# Shaping a minibinder for a YqcI/YcgG family protein

How does a binder grip a surface where oily and polar groups lie side by side? On this YqcI/YcgG family protein from a Verrucomicrobiota bacterium, a largely helical site mixes hydrocarbon, hydroxyl groups and charges. Covering it means displacing water from all of them. The structures and binding effects described here are calculated, and only experiments could confirm them.

Target sequence: MGWMKEAKGKQRDNTAIARKFHAFIERSVFPCLGAKAALNMGAYELQCYAELGDSMASTYLASDLHRFINSSLRRRSDFATFGAIFSRPVEMTELEFEQRLWRTLQQLNRIDAEKFDWDPTVGRKPECANFAFSFGGHAFYIVGMHQGSSRLARQFPLPALVFNAHDQFRKLRAEGKWERMKASIRNRDAVLQGEWNPMLDDFGERSEARQYSGRVVEESWSPSFRAAQMGQAGGCPFAP

Starting binder: GIYELLSDYIDDLDENGDEYLEELKEPANIVGEYVNDKTLKKLIEEAQKATSAEELKKELKKIQDYLKKQ

The predicted pose of the binder on its target:
């Protein structure tokens, strides 16, 4: 057998993959100091799955992410971050990665909606400026990574989705630390990449959905995603 | 909802046959932990007893039929 386990949509032995991911985050050029801190404090949970966009893999991911949320709430960790790494597909265009990312988020939402409402502090329509993906009643900022990313900071050799809870950003904002951290991350990314990221916006300016996959998208772009609440034709919950 | 996930599982069974029989039992069990409907939980438990892809597919369709009648 030359590959990881194939049986359950989840990897049996992920030690080598976890080591690669930790090394990727710990590189001196990696722009997100919060991710480095979470890794060093052991506040980072990492789980491995077979295929990005597969419903079995997404079902395992949903279970793990729900458990992670429950454990993080108990610990009240400021830097707890969840990383989902997939063994395939290794080679994708940016558009293919984006499609599989949103398919995964849709599959997660189908399970989540059986038990949890959307985080009431964010919108559920991906075209709305206050949108954020919600799971377990909590909003998450998603960082997609893959070998073909146009952003060097996202060029991990395997496809990965990193779930960053909005709660940690709210705490940094309340402590007056957010603008400094945001500027640091963006400047370090610009140094690494050699140019400023054209997709950057603050929450509430444009939907953060535009940033999840890392692909530069057009102004009219909207993902194929619909929260599993019954056909409600409401506007954004937080829009006037 | 889970109706669409079950359709994905059925498609996997159609494509792969018995190769995916055991692989789909744990995901189905996980979905069952999210639901509070006692009838739905029993249907998922009966699906765990399937011994072939055709039998599992039949059980998953019973779950879908129940969901439609809700």
């Amino acid at each position: 057998m030359g590959w990881m386990k194939e049986a359950k949509g989840k990897q049996r032995d992920n030690t080598a993959i976890a080591r690669k991911f930790h090394a990727f985050i710990e590189r001196s050029v990696f722009p997100c100091l919060g991710a480095k801190a979470a890794l060093n404090m052991g506040a980072y949970e990492l789980q491995c799955y077979a295929e990005l966009g597969d419903s079995m893999a997404s079902t395992y991911l949903a279970s793990d992410l729900h458990r992670f949320i429950n454990s993080s709430l108990r610990r009240r960790s400021d830097f707890a971050t969840f990383g989902a790494i997939f063994s395939r597909p290794v080679e994708m265009t940016e558009l293919e990665f984006e499609q599989r990312l949103w398919r995964t988020l849709q599959q997660l939402n189908r399970i989540d909606a059986e038990k949890f409402d959307w985080d009431p502090t964010v919108g559920r329509k991906p075209e709305c400026a206050n949108f954020a993906f919600s799971f377990g009643g909590h909003a998450f900022y998603i960082v997609g990574m893959h070998q073909g990313s146009s952003r060097l900071a996202r060029q991990f050799p395997l496809p990965a989705l990193v779930f960053n809870a909005h709660d940690q950003f709210r705490k940094l904002r309340a402590e007056g630390k957010w603008e400094r951290m945001k500027a640091s991350i963006r400047n370090r990314d610009a140094v690494l990449q050699g140019e400023w990221n054209p997709m950057l916006d603050d929450f509430g300016e444009r939907s953060e959905a535009r940033q999840y996959s890392g692909r530069v998208v057009e102004e009219s772009w909207s993902p194929s995603f619909r929260a599993a609440q019954m056909g409600q034709a409401g506007g954004c919950p937080f829009a006037p | 909802g889970i109706y669409e996930l079950l359709s994905d599982y059925i498609d996997d069974l159609d494509e792969n046959g018995d190769e995916y029989l055991e692989e789909l039992k744990e995901p189905a069990n996980i979905v069952g932990e999210y639901v509070n409907d006692k009838t739905l939980k029993k249907l998922i438990e009966e699906a765990q007893k399937a011994t072939s892809a055709e039998e599992l597919k039949k059980e998953l369709k019973k779950i879908q039929d129940y969901l439609k009648k809700q």

The 70-residue binder meets the site with its first two helices. Each candidate is built on the baseline, the best design so far, and compared with it.

## D8E and Y9K

What happens when D8E and Y9K enter the first helix together? Predicted affinity decreases sharply. Both original residues rest against target S55, and Y9 hydrogen-bonds to target T59. The candidate has no reliable placement on the target. Trading a ring for a flexible charge may be costly, but the longer acid could also contribute. The starting design remains the baseline.

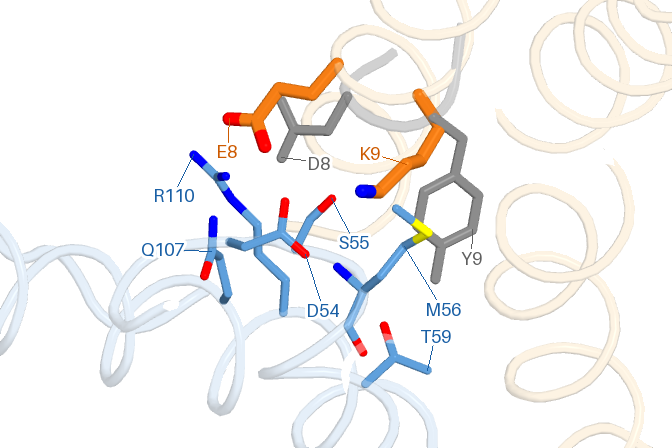
D8E and Y9K overlaid on the earlier pose near S55 and T59, with old side chains gray, new ones orange and target residues blue. The close-ups each come from a single predicted structure, whose polar contacts are dashed; a bond that most other predictions lack is treated as absent in the text.

## Y34F

Does the second helix need the hydroxyl that Y34F removes? Predicted affinity is higher without it. Tyrosine hydrogen-bonds to the backbone of target A62 and touches H66, I111 and K115. Phenylalanine gives up the bond and K115, but nestles among A62, H66, I111, D112, F116 and F135. Elsewhere, binder L5 loses target R110. A plain ring probably settles better into this largely nonpolar pocket. Y34F joins the baseline.

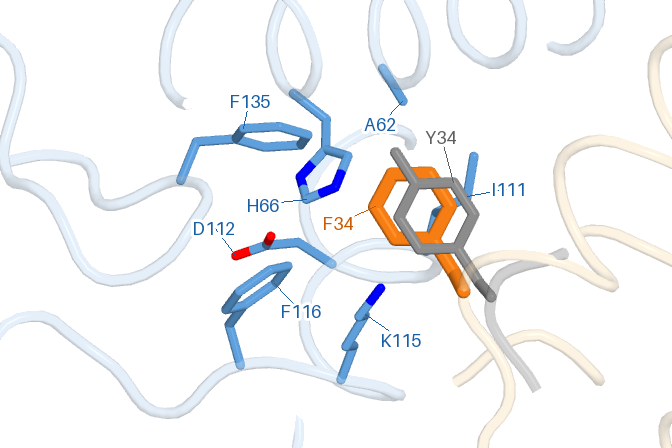
Y34F among target A62, H66, I111, F116 and F135.

## L24H

Can histidine stand in for leucine through L24H? Here predicted affinity falls steeply. L24, in the second helix, lies against target M56, and the candidate finds no dependable pose. In these surroundings, a polar ring may be a poorer partner for methionine. The baseline keeps leucine.

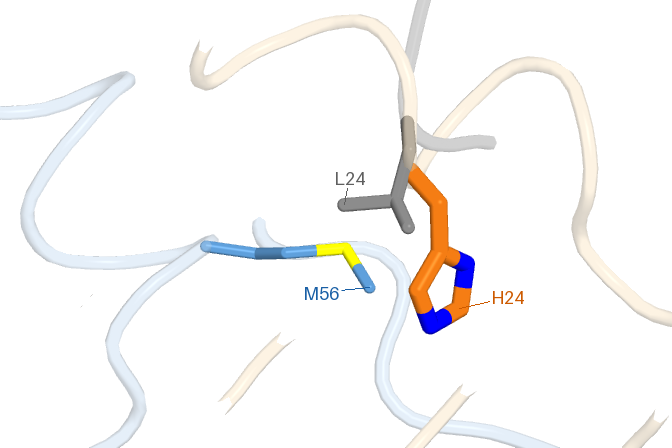
L24H superimposed on the earlier pose beside target M56.

## G1Q and V31H

Is there room for G1Q at the binder's tip and V31H in its second helix? Predicted affinity is much lower, and the binding position becomes uncertain. G1 only grazes target R110 and E114, as V31 does T59. Such faint contacts do not explain the loss, and neither replacement is kept.

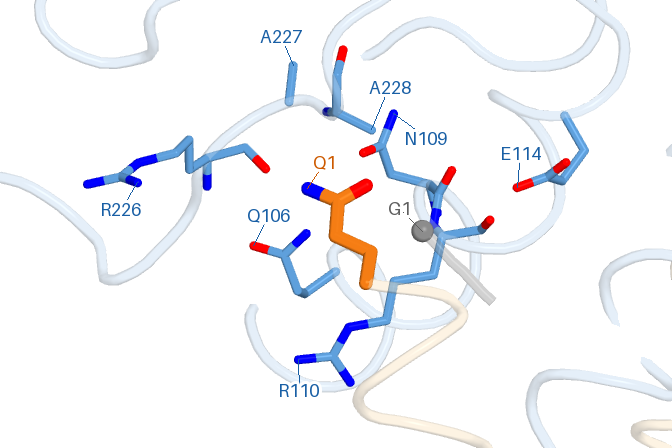
G1Q overlaid on the earlier pose near target R110 and E114.

## D12S

What comes of removing a first-helix charge with D12S? The result is a large decrease in predicted affinity. D12 touches target M56 and sits near the negative D54, so serine might be expected to relieve repulsion. Yet no convincing complex forms. A nearby like charge is evidently not the whole story, and aspartate stays.

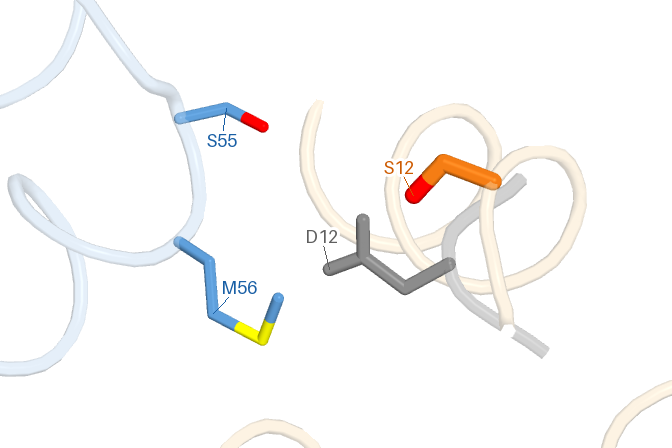
D12S with target S55 and M56.

## I2W

How does a larger side chain fare with I2W? Predicted affinity drops a long way. I2, at the start of the first helix, leans on target E114. With tryptophan, the binder cannot be placed with confidence, perhaps because the broad indole fits this edge poorly. Isoleucine is retained.

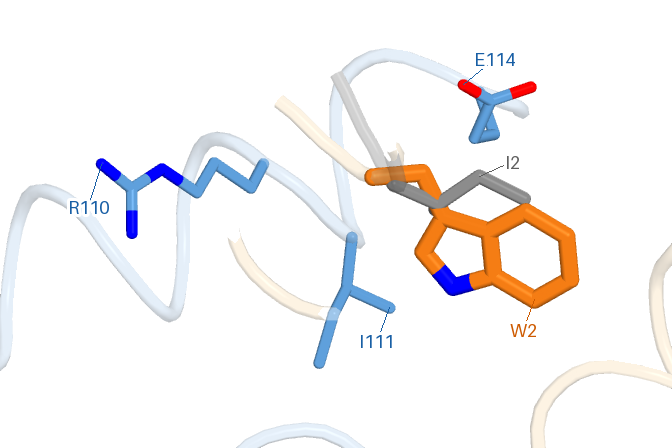
I2W laid onto the earlier pose near target R110, I111 and E114.

## D8E and I30K

What if D8E is paired with I30K? Predicted affinity is far lower, with no trustworthy pose. D8 contacts target S55, while I30 in the second helix fits against T59, Y60 and S63. Those neutral residues offer lysine no countercharge, a plausible penalty. However, D8E never appears alone, so the causes cannot be separated. Both replacements are dropped.

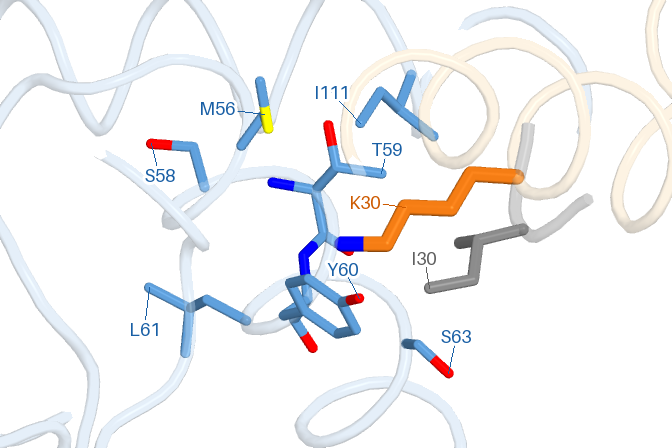
I30K on the earlier pose beside target T59, Y60 and S63.

## F34W and N36H

How does the target receive F34W together with N36H, in the loop after the second helix? Predicted affinity decreases greatly. Tryptophan keeps most of phenylalanine's partners, loses target A62, adds K115 and hydrogen-bonds to the backbone of I111. N36 brushes target E114 and K115, whereas histidine brushes only K115. The larger ring may sit less comfortably despite its new bond, although histidine could share responsibility. The baseline is unchanged.

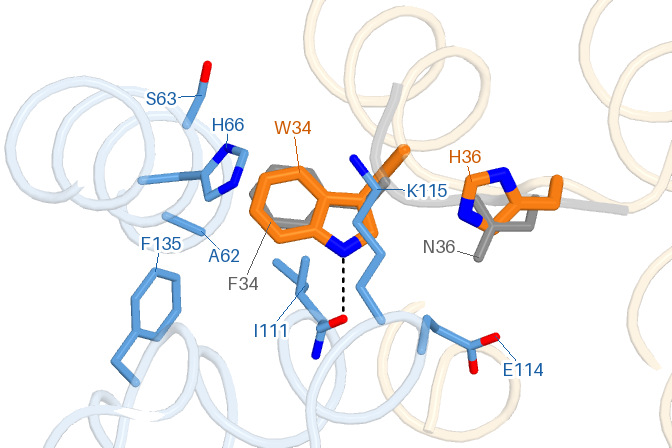
F34W and N36H with target A62, H66, I111, K115 and F135.

## D14E and N36K

What do D14E and N36K do? Predicted affinity is essentially unchanged. Position 14, in the first helix, has no lasting target contact with either acid. K36 rests on target K115, which asparagine only skims. Contact between their hydrocarbon stems may be offset by their like charges. Neither replacement is adopted.

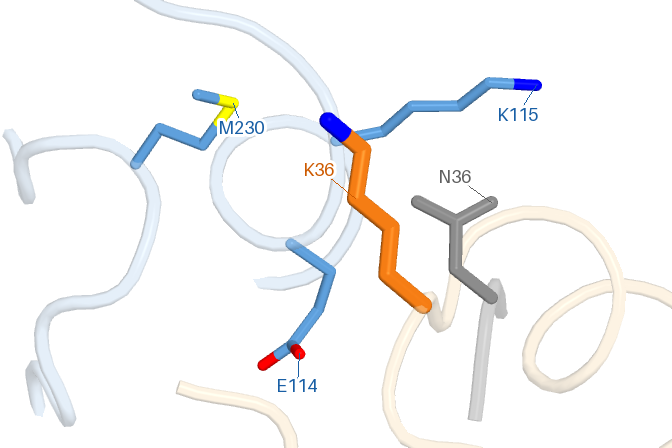
N36K near target E114, K115 and M230.

## V31I

Does the extra carbon of V31I matter? Predicted affinity holds about level. Both side chains make only glancing contact with target T59. Elsewhere, binder L5, Y20 and V35 pick up target R110, K8 and E114, respectively, without a clear benefit. Valine stays.

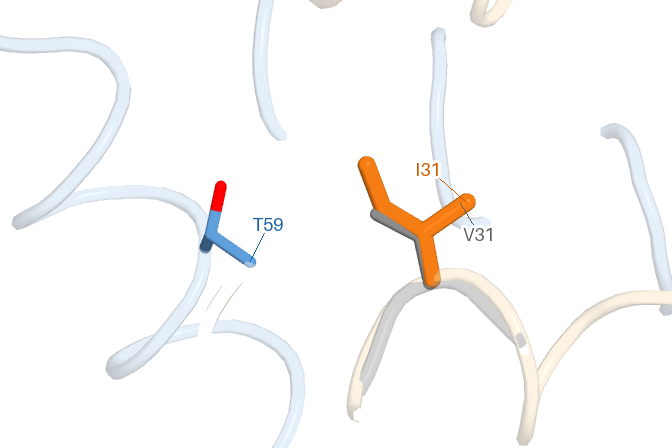
V31I beside target T59.

## I30F

Can I30F put a ring against the target helix? Predicted affinity is much lower. Isoleucine's fit against target T59, Y60 and S63 gives way to an unresolved pose. Phenylalanine is uncharged, so this position seems to care about shape as well as hydrophobicity. The baseline keeps I30.

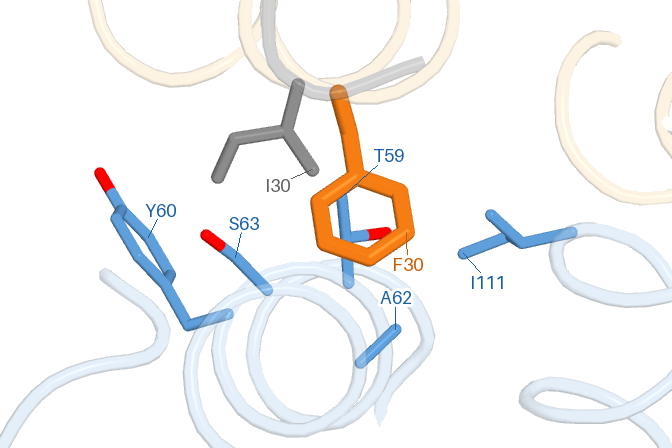
I30F overlaid on the earlier pose near target T59, Y60 and S63.

## Y9F

What follows when Y9F takes a hydroxyl from the first helix? Predicted affinity increases. In the baseline, Y9 hydrogen-bonds to target T59, whereas F9 lies against S55 and M56. Meanwhile, binder F34 loses target D112. Shedding the hydroxyl may free the ring to settle against methionine, a gain apparently worth more than the bond. Y9F is carried forward.

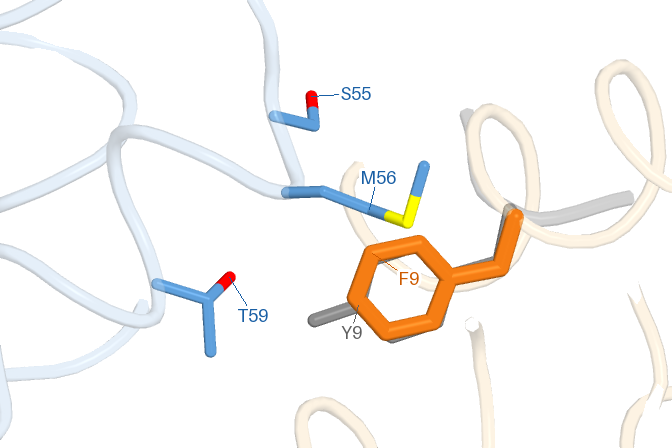
Y9F with target S55, M56 and T59.

## L24H and P27A

What happens when L24H returns alongside P27A? Predicted affinity increases greatly. H24 contacts target M56, as leucine does. A27 keeps proline's contacts with M56 and T59 but releases Y60. Around them, binder F9 reaches target T59, D12 forms a salt bridge with target K8, and E23 makes a backbone hydrogen bond to target Y60. Binder Y20 leaves M56.

Alanine restores the backbone NH that proline lacks, which may let the second helix reseat. Histidine's earlier result suggests that context matters, but F9 is also new since then, and P27A is never tested alone. Both replacements enter the baseline.

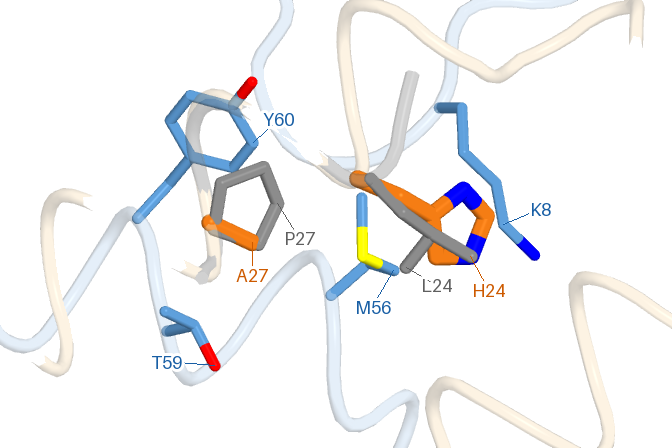
L24H and P27A with target K8, M56, T59 and Y60.

## L5K

Can the first helix take a charge through L5K? Predicted affinity falls markedly, and no credible pose remains. L5 covers target S55 and I111. Lysine probably sacrifices that snug hydrocarbon contact while bringing a positive charge near target R110. Leucine is kept.

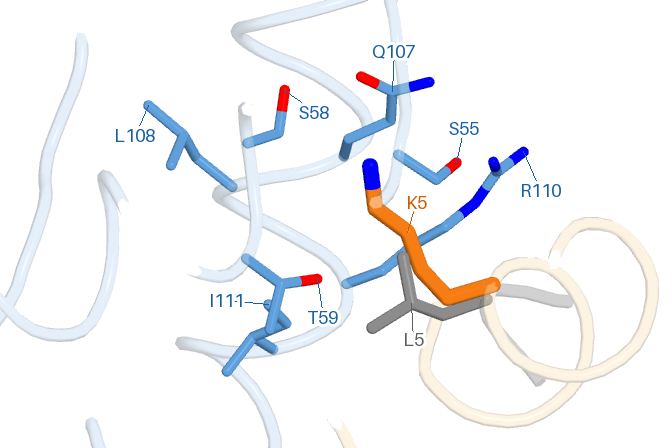
L5K superimposed on the earlier pose near target S55, R110 and I111.

## E19Y and E26I

What comes of exchanging second-helix acids through E19Y and E26I? Predicted affinity is lower. E19 has no persistent target partner, while E26 rests on target Y60 and hydrogen-bonds to it. The candidate adopts a different pose, with Y19 against target N187 and I26 against L172, K177 and M181. Losing the bond and exposing new hydrophobic surface may encourage this shift, though neither replacement is isolated. The baseline stands.

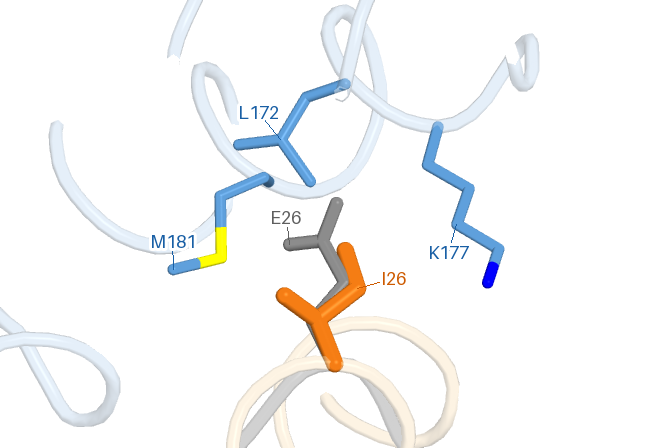
E26I near target L172, K177 and M181, with the old binder laid onto the new pose.

## The resulting design

The best design carries Y9F, L24H, P27A and Y34F. Its interface is modelled with confidence, and its predicted affinity is far higher than that of the starting binder.

Final binder: GIYELLSDFIDDLDENGDEYLEEHKEAANIVGEFVNDKTLKKLIEEAQKATSAEELKKELKKIQDYLKKQ

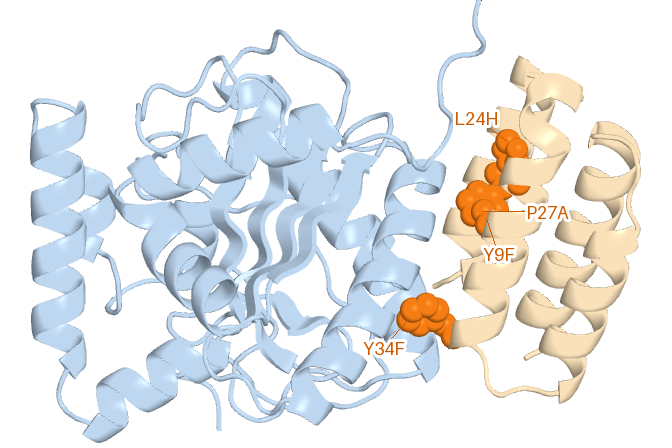
The final complex, with the target pale blue, the binder pale orange and side chains that differ from the start as orange spheres.

So what does this target want? The predictions favor phenylalanine over tyrosine at binder position 34, in the pocket of target A62, H66, I111, F116 and F135, and at position 9, against S55, M56 and T59. They favor branched aliphatic residues at binder positions 2, 5 and 30, facing target E114, I111 and the T59–S63 stretch, respectively. Over target M56, they favor H24 together with A27.

Around this core, the modelled interface keeps acids: binder D8 bonds to target S55, D12 pairs with K8, and E26 bonds to Y60. The predictions argue against lysine at binder position 5, bulky rings at 2 and 30, serine at 12, and H24 in its original surroundings. Less certainly, since these come with other replacements, they disfavor lysine at 9 or 30, tryptophan at 34, and hydrophobic residues in place of E19 and E26. Overall, they favor closely fitting nonpolar side chains at the center, with polar partners along the rim.